Substitutions in a minibinder against prophage minor tail protein Z

The target is prophage minor tail protein Z (GPZ) from Methylobacterium.

Target sequence: MLNITAQTAGLREMMQPLAAFGERLPNAQANVLNRMLTKTRSAVVPALVKQTGLTRRIIDKAVRPYRASPQNPRVMLITRGGEVSFRYFGAHEVAGGVAATVRGKADFVEGGFRRSGPRGRRQMVSKLNGQVYVNVDGGRWRGKIMKEKSGVFIPYELVSGQTAATFNRMVETDLLAEVEREMARLLPTGGR

Starting binder sequence: MKKIYASQVPIKRKKGIDAVPMLKFSKDDEPFTKEDIKAINKVFGDEDEVEEVEVIGASPIIQ

Structure prediction before any mutation:
Amino acid sequence: MLNITAQTAGLREMMQPLAAFGERLPNAQANVLNRMLTKTRSAVVPALVKQTGLTRRIIDKAVRPYRASPQNPRVMLITRGGEVSFRYFGAHEVAGGVAATVRGKADFVEGGFRRSGPRGRRQMVSKLNGQVYVNVDGGRWRGKIMKEKSGVFIPYELVSGQTAATFNRMVETDLLAEVEREMARLLPTGGR
Amino acid sequence: MKKIYASQVPIKRKKGIDAVPMLKFSKDDEPFTKEDIKAINKVFGDEDEVEEVEVIGASPIIQ
């Protein structure tokens, strides 16, 4: 959470209950917020792609914008999700398991597999949908398998690392400027 | 009167995790109000049954 108070003298004066702003203020707030939504999403999505290693297409679909209105003066970048499957990180079988690249770094699932069948004739299994599995029996094989996942949760990534820093930076650099721009449109010259 | 809030904390739910970077004008110093949670739920549908929404690692974003 970030608390931003209107600390510039001009913004504080504009935020006072002036009669001229009465009915127009909610619309102005929504305008400011919606412009900030566009700016922050445009910066956050590329940052998240770089941070996770997931494609722009996946991230675009995962990060949903929620626009403001005069009655609801809030904007949101909304994600919901669980742990992303290891499959989406370039998973491929190697000796001893499955290799992939997560967050731009090599990762390895010991004992992982994507193929099945006799040695020398192992093939992709359509029922597994390209996913990476491991046997869950720690002692002996008992036929149970579990889908291996990456440790990456898009929601956690959105609010951590460079992606979170990007959102903070955009708020700190652009928000007050957008408020001043909108207030200047609404005031007759603030001449004083 | 009103303040501008920004929030980036994750919200843990039974079926997964929400993350909702948010900017809003508000009279109060609350990171998430009941109306905010209601709005988030509406985007994902009301069948989530999450009245137990908990903000994980709730701390202000400081730069």

All structures and effects on binding described here are computed predictions, not measurements.

In trial 1, the R13K/F25Y/E35Q variant is predicted to bind less tightly than the reference, meaning the best design so far, here the starting binder. Originally, binder F25 lies against target M15, Q29 and L33, binder R13 sits near the like-charged target R80, and binder E35 grazes target R74. The variant cannot be placed reliably on the target, so contacts do not explain the loss. The reference stays.

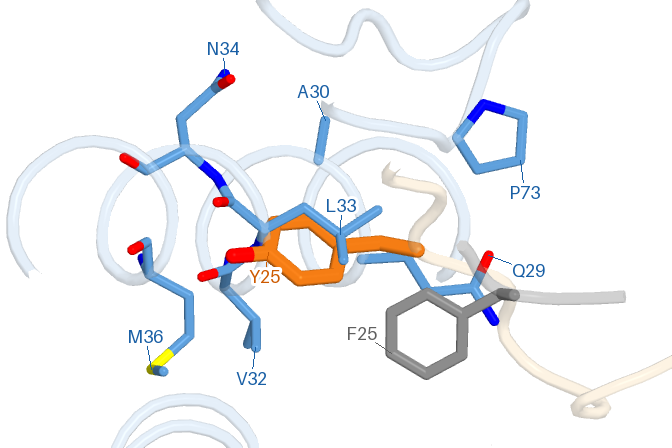
F25Y laid onto the starting pose near target Q29, L33 and P73, with the old side chain gray, the new one orange and target residues blue. These views use one predicted model apiece and draw its polar contacts as dashes; the description keeps to bonds found in a majority of the models.

For the K2I/V9I/P21L variant of trial 2, predicted affinity improves greatly. Binder position 21, in the second strand, keeps its backbone hydrogen bond to target L77 and its packing against target L77, L158 and F167, and leucine also reaches target V44. Leucine plausibly suits both a strand and this hydrophobic pocket better than proline. Binder positions 2 and 9 make only glancing contact before and after, but the pose shifts and no substitution is isolated. All three enter the reference.

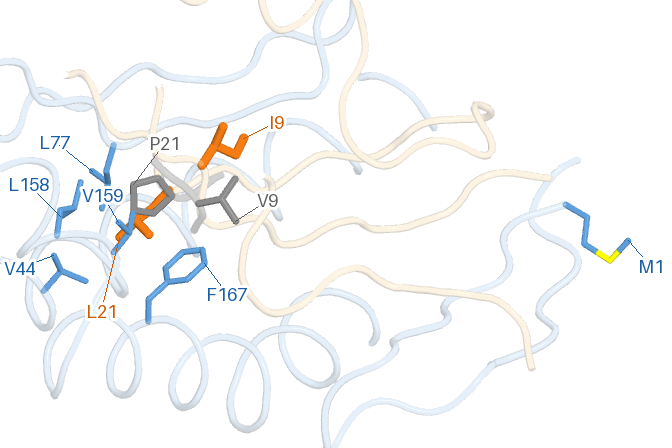
P21L and V9I with target V44, L77, L158, V159 and F167.

The call for S7A/Q8L/L21M, trial 3, is that predicted binding is about flat. In the binder's first strand, position 7 still skims target F167, while L8 trades a hydrogen bond to target N168 for packing against target A164 and F167. Binder M21 keeps leucine's contacts and adds target T163, suggesting that the pocket accepts a flexible hydrophobic chain. The reference is unchanged.

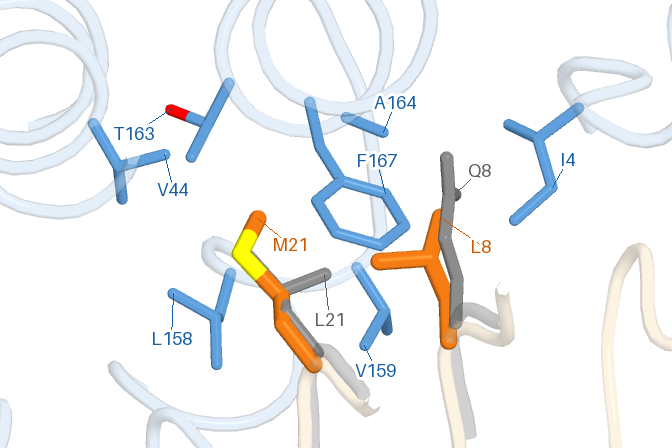
L21M and Q8L with target V44, L158, T163, A164 and F167.

Trial 4, R13Y/L21M/F25L, is expected to give a much worse binder and is set aside. Binder M21 makes the same contacts as in trial 3, which points toward the other substitutions. Binder L25 gains target L18 but loses the ring's packing against target V32 and P73, so an aromatic residue may matter here. Binder Y13 removes a like charge beside target R80 and hardly contacts it, but could also contribute.

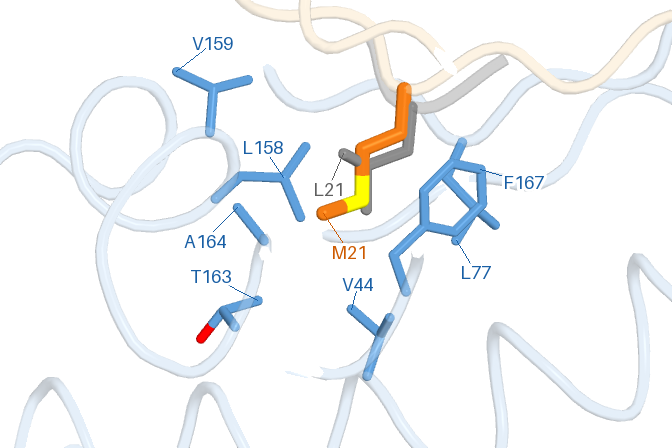
L21M among target V44, L77, L158, T163 and F167.

The L21W/M22I/V43I variant of trial 5 is one to drop, with weaker predicted binding. Binder W21 reaches target T40 but loses target V44 and L158 as the pose shifts, perhaps because its ring is too bulky for the pocket. Binder I22 keeps methionine's partners, target R74 and M76. In the binder's helix, I43 retains target Y66 but loses target I78, another possible cost.

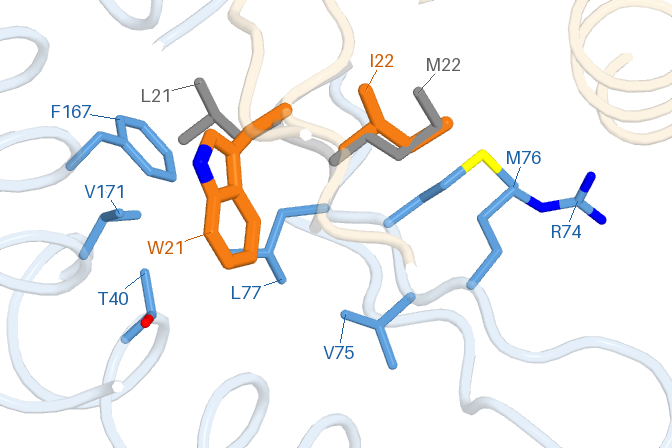
L21W and M22I with target T40, R74, M76, L77 and F167.

In trial 6, M1L/M22F/P60L is predicted to weaken binding and is not kept. Binder F22 lies against target R74 and M76 as methionine does, position 1 still has no lasting contact, and binder L60 just brushes target L175. The neighboring binder L23 loses target L33 and M36, so the new ring may disturb how the strand sits.

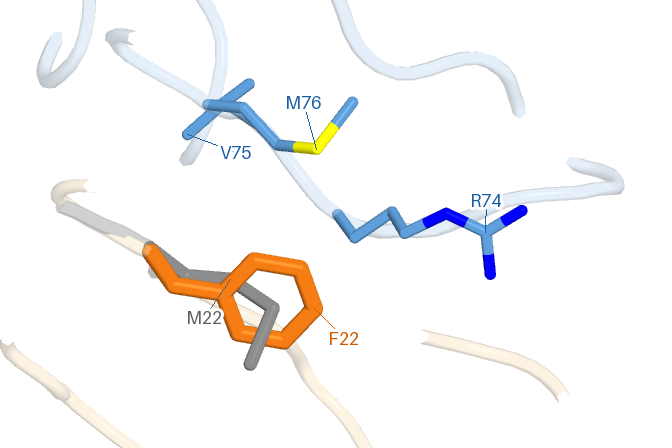
M22F beside target R74, V75 and M76.

In trial 7, the I17F/F25Y/V43F variant is predicted to bind about as tightly as the reference, which stays. Binder F17 preserves the packing against target F153, P155 and Y156, and binder F43 adds target R64. Binder Y25 loses target V32 but holds target Q29, L33 and P73. Aromatic residues appear tolerable at these sites, and F25Y need not be the cause of trial 1's loss.

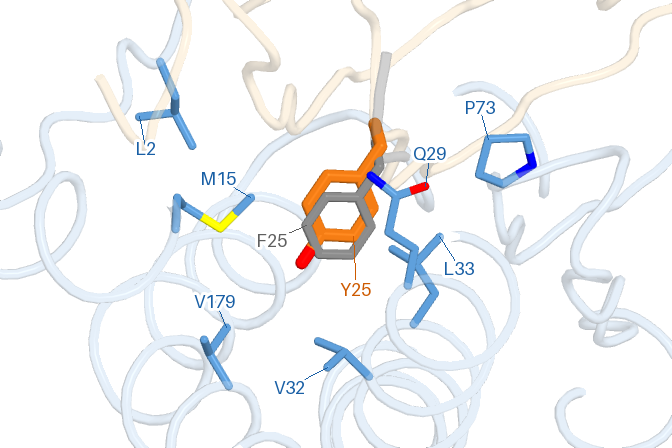
F25Y with target Q29, V32, L33 and P73.

For the Q8D/E35R/I62M variant of trial 8, computed affinity declines, so the reference stands. Binder D8 still touches target V159 but loses the hydrogen bond to target N168. Leucine also loses that bond in trial 3, but gains packing that the short, charged aspartate does not, which may explain the difference. Binder R35 brings a positive charge into slight contact with target R74, and binder position 62 remains without a steady partner.

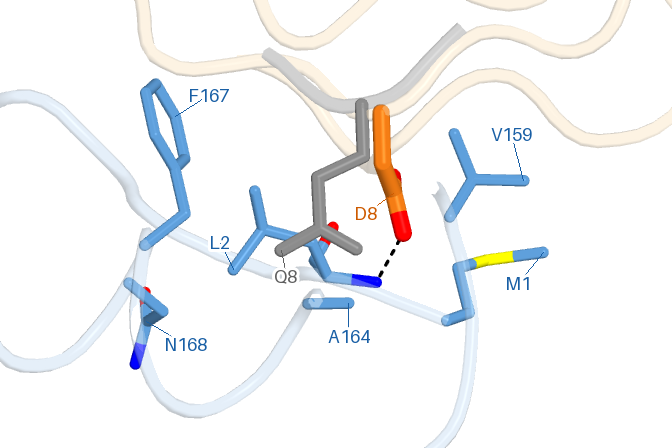
Q8D near target V159, A164, F167 and N168.

The call for I2E/D18E/L21V, trial 9, is that modelled binding is roughly level, and nothing is carried forward. Binder E2 turns a light touch on target Q29 into a hydrogen bond, and binder E18 preserves the salt bridge to target R80. Binder V21 keeps target L158 and F167 but no longer packs against target V44 or L77. Reaching that far may be dispensable, or gains elsewhere may compensate.

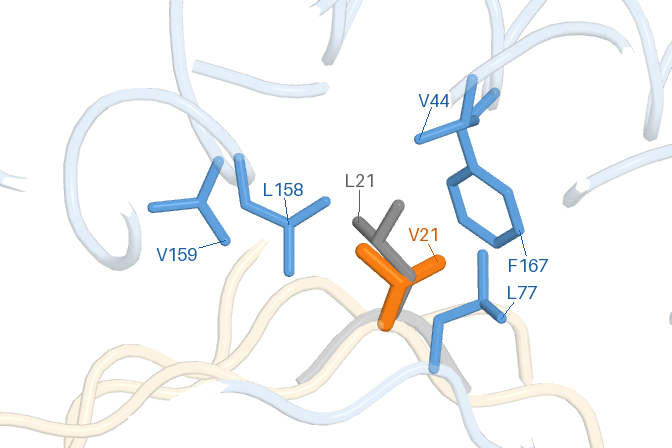
L21V among target V44, L77, L158 and F167.

Trial 10, I17L/L21P/E35I, is expected to give a far weaker binder and is discarded. Binder positions 17 and 35 keep their contacts. Binder P21 loses target V44 and gains target V159, retaining the backbone bond to target L77. Since the valine variant also loses that V44 contact without a net cost, the likelier problem is proline's constrained backbone, which suits strands poorly.

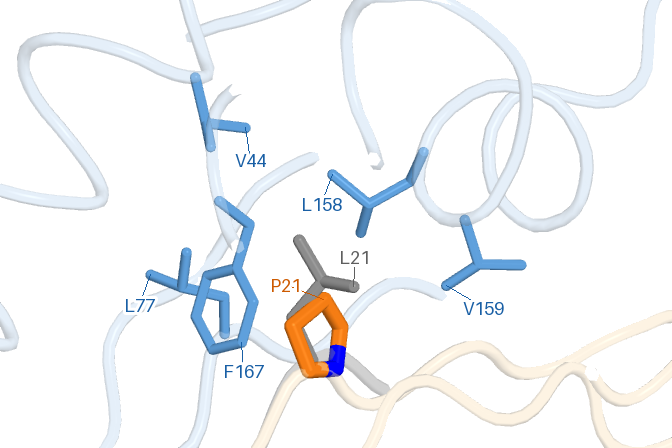
L21P among target V44, L77, L158, V159 and F167.

The I17F/I40R/I61D variant of trial 11 is dropped, as it is predicted to bind worse. Binder F17 again keeps isoleucine's contacts. Where binder I40 grazes target M76 and I78, arginine presses against the latter and places a positive charge near target R80, so repulsion is a plausible cause. Binder position 61 has no stable contact either way, although its new charge cannot be ruled out.

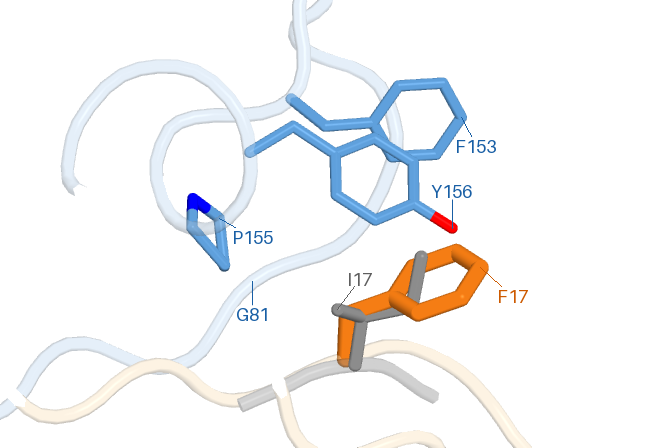
I17F with target G81, F153, P155 and Y156.

In trial 12, K3R/A6P/D18P is predicted to weaken binding sharply and is rejected. Binder P18 loses the salt bridge to target R80, and binder P6 loses alanine's contact with target V171. The binder adopts a different pose, in which its R3 forms a backbone hydrogen bond with target A6. Both prolines fall in strands and may distort them, an effect that cannot be separated from the lost charge.

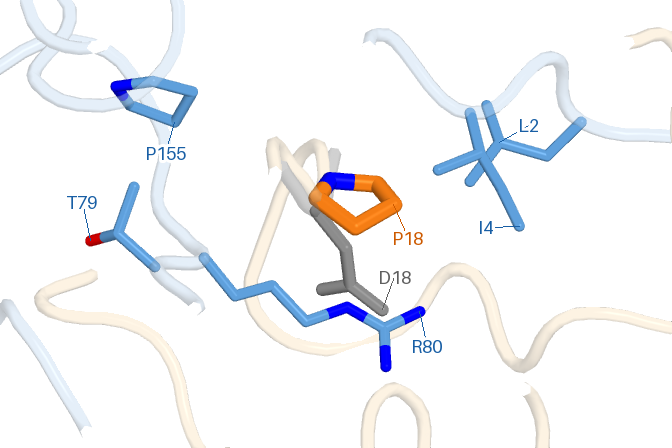
D18P near target T79, R80 and P155.

In trial 13, the Q8R/P10L/P60L variant is predicted to bind more tightly than the reference and replaces it. Binder R8 exchanges the hydrogen bond to target N168 for one to the backbone of target V159, and adds packing against target A164 and F167. Arginine's long stem and polar tip seem able to serve both roles. Binder L10 shifts from target V159 to target P155 and Y156, while binder L60 now skims the target's Q7 to L11 loop. P60L also appears in the unsuccessful trial 6, so the other two substitutions are likelier contributors, though neither is isolated.

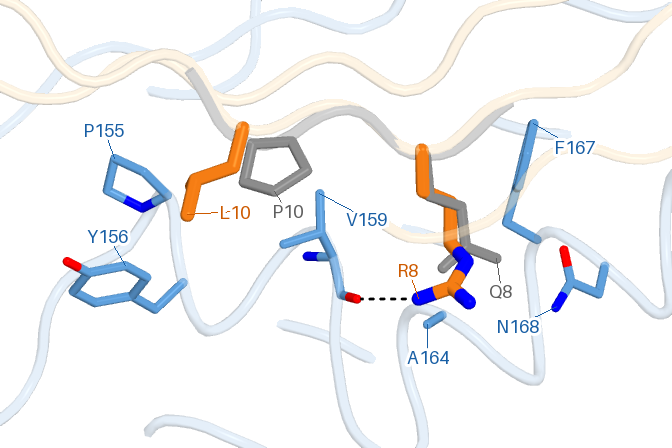
Q8R and P10L with target P155, Y156, V159, A164 and F167.

For the L23M/E35D/E52R variant of trial 14, predicted affinity holds about steady, and the reference is retained. Binder M23 keeps target M36 and the backbone bond to target V75, while trading packing against target L33 and L175 for target V75 and F167, apparently an even hydrophobic exchange. Binder D35 still grazes target R74, and binder R52 loses a faint contact with target N3.

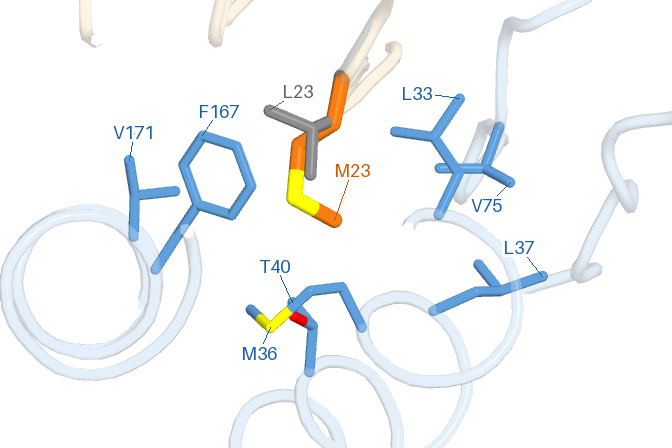
L23M among target L33, M36, V75 and F167.

The call for A6K/I61E/I62K, trial 15, is that predicted binding is down, so the variant is not kept. Binder K6 gains a salt bridge to target E172. Binder E61 leaves target V171 and L175 for target L11 and R12, bonding to the latter's backbone, and binder K62 loses target M14. The new polar interactions seem not to repay the lost hydrophobic packing.

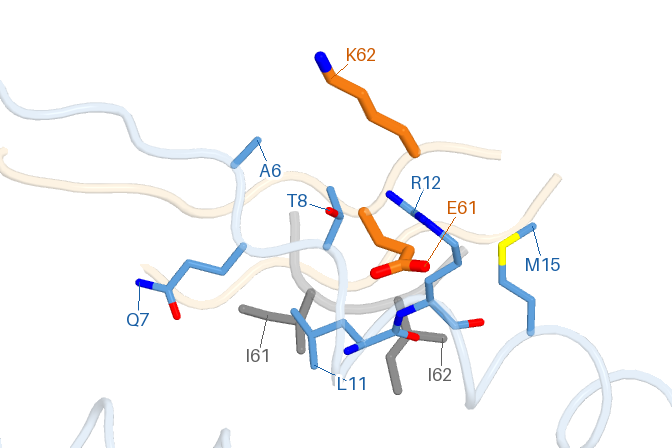
I61E and I62K near target L11, R12 and M15, with the old binder laid onto the new pose.

The best design is that of trial 13, carrying K2I/Q8R/V9I/P10L/P21L/P60L. It is predicted to bind far better than the start, with a confidently modelled interface.

Final binder sequence: MIKIYASRILIKRKKGIDAVLMLKFSKDDEPFTKEDIKAINKVFGDEDEVEEVEVIGASLIIQ

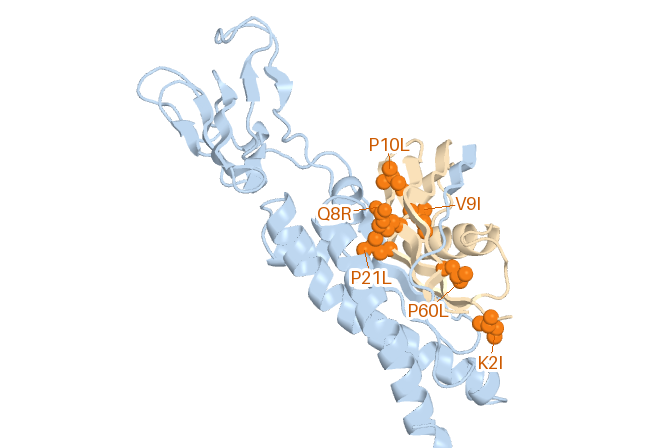
The final complex, with the target pale blue, the binder pale orange and side chains that differ from the start as orange spheres.

The predictions favor a binder whose second strand, positions 17 to 25, pairs its backbone with the target from P73 to G81. Binder position 21 suits a moderate hydrophobic side chain facing target L158 and F167: leucine, with methionine or valine apparently tolerated. The favored designs and their near equals have isoleucine or phenylalanine at 17, an acid at 18 facing target R80, methionine at 22, leucine or methionine at 23, and an aromatic ring at 25.

Around that strand, the predictions favor arginine at binder position 8 together with leucine at 10, and hydrophobic residues at 40, 43, 61 and 62. They argue against proline at 6, 18 or 21, bulky rings at 21 or 22, leucine at 25, aspartate at 8, and charges at 40, 61 or 62. Because every trial combines substitutions, each of these preferences remains an inference.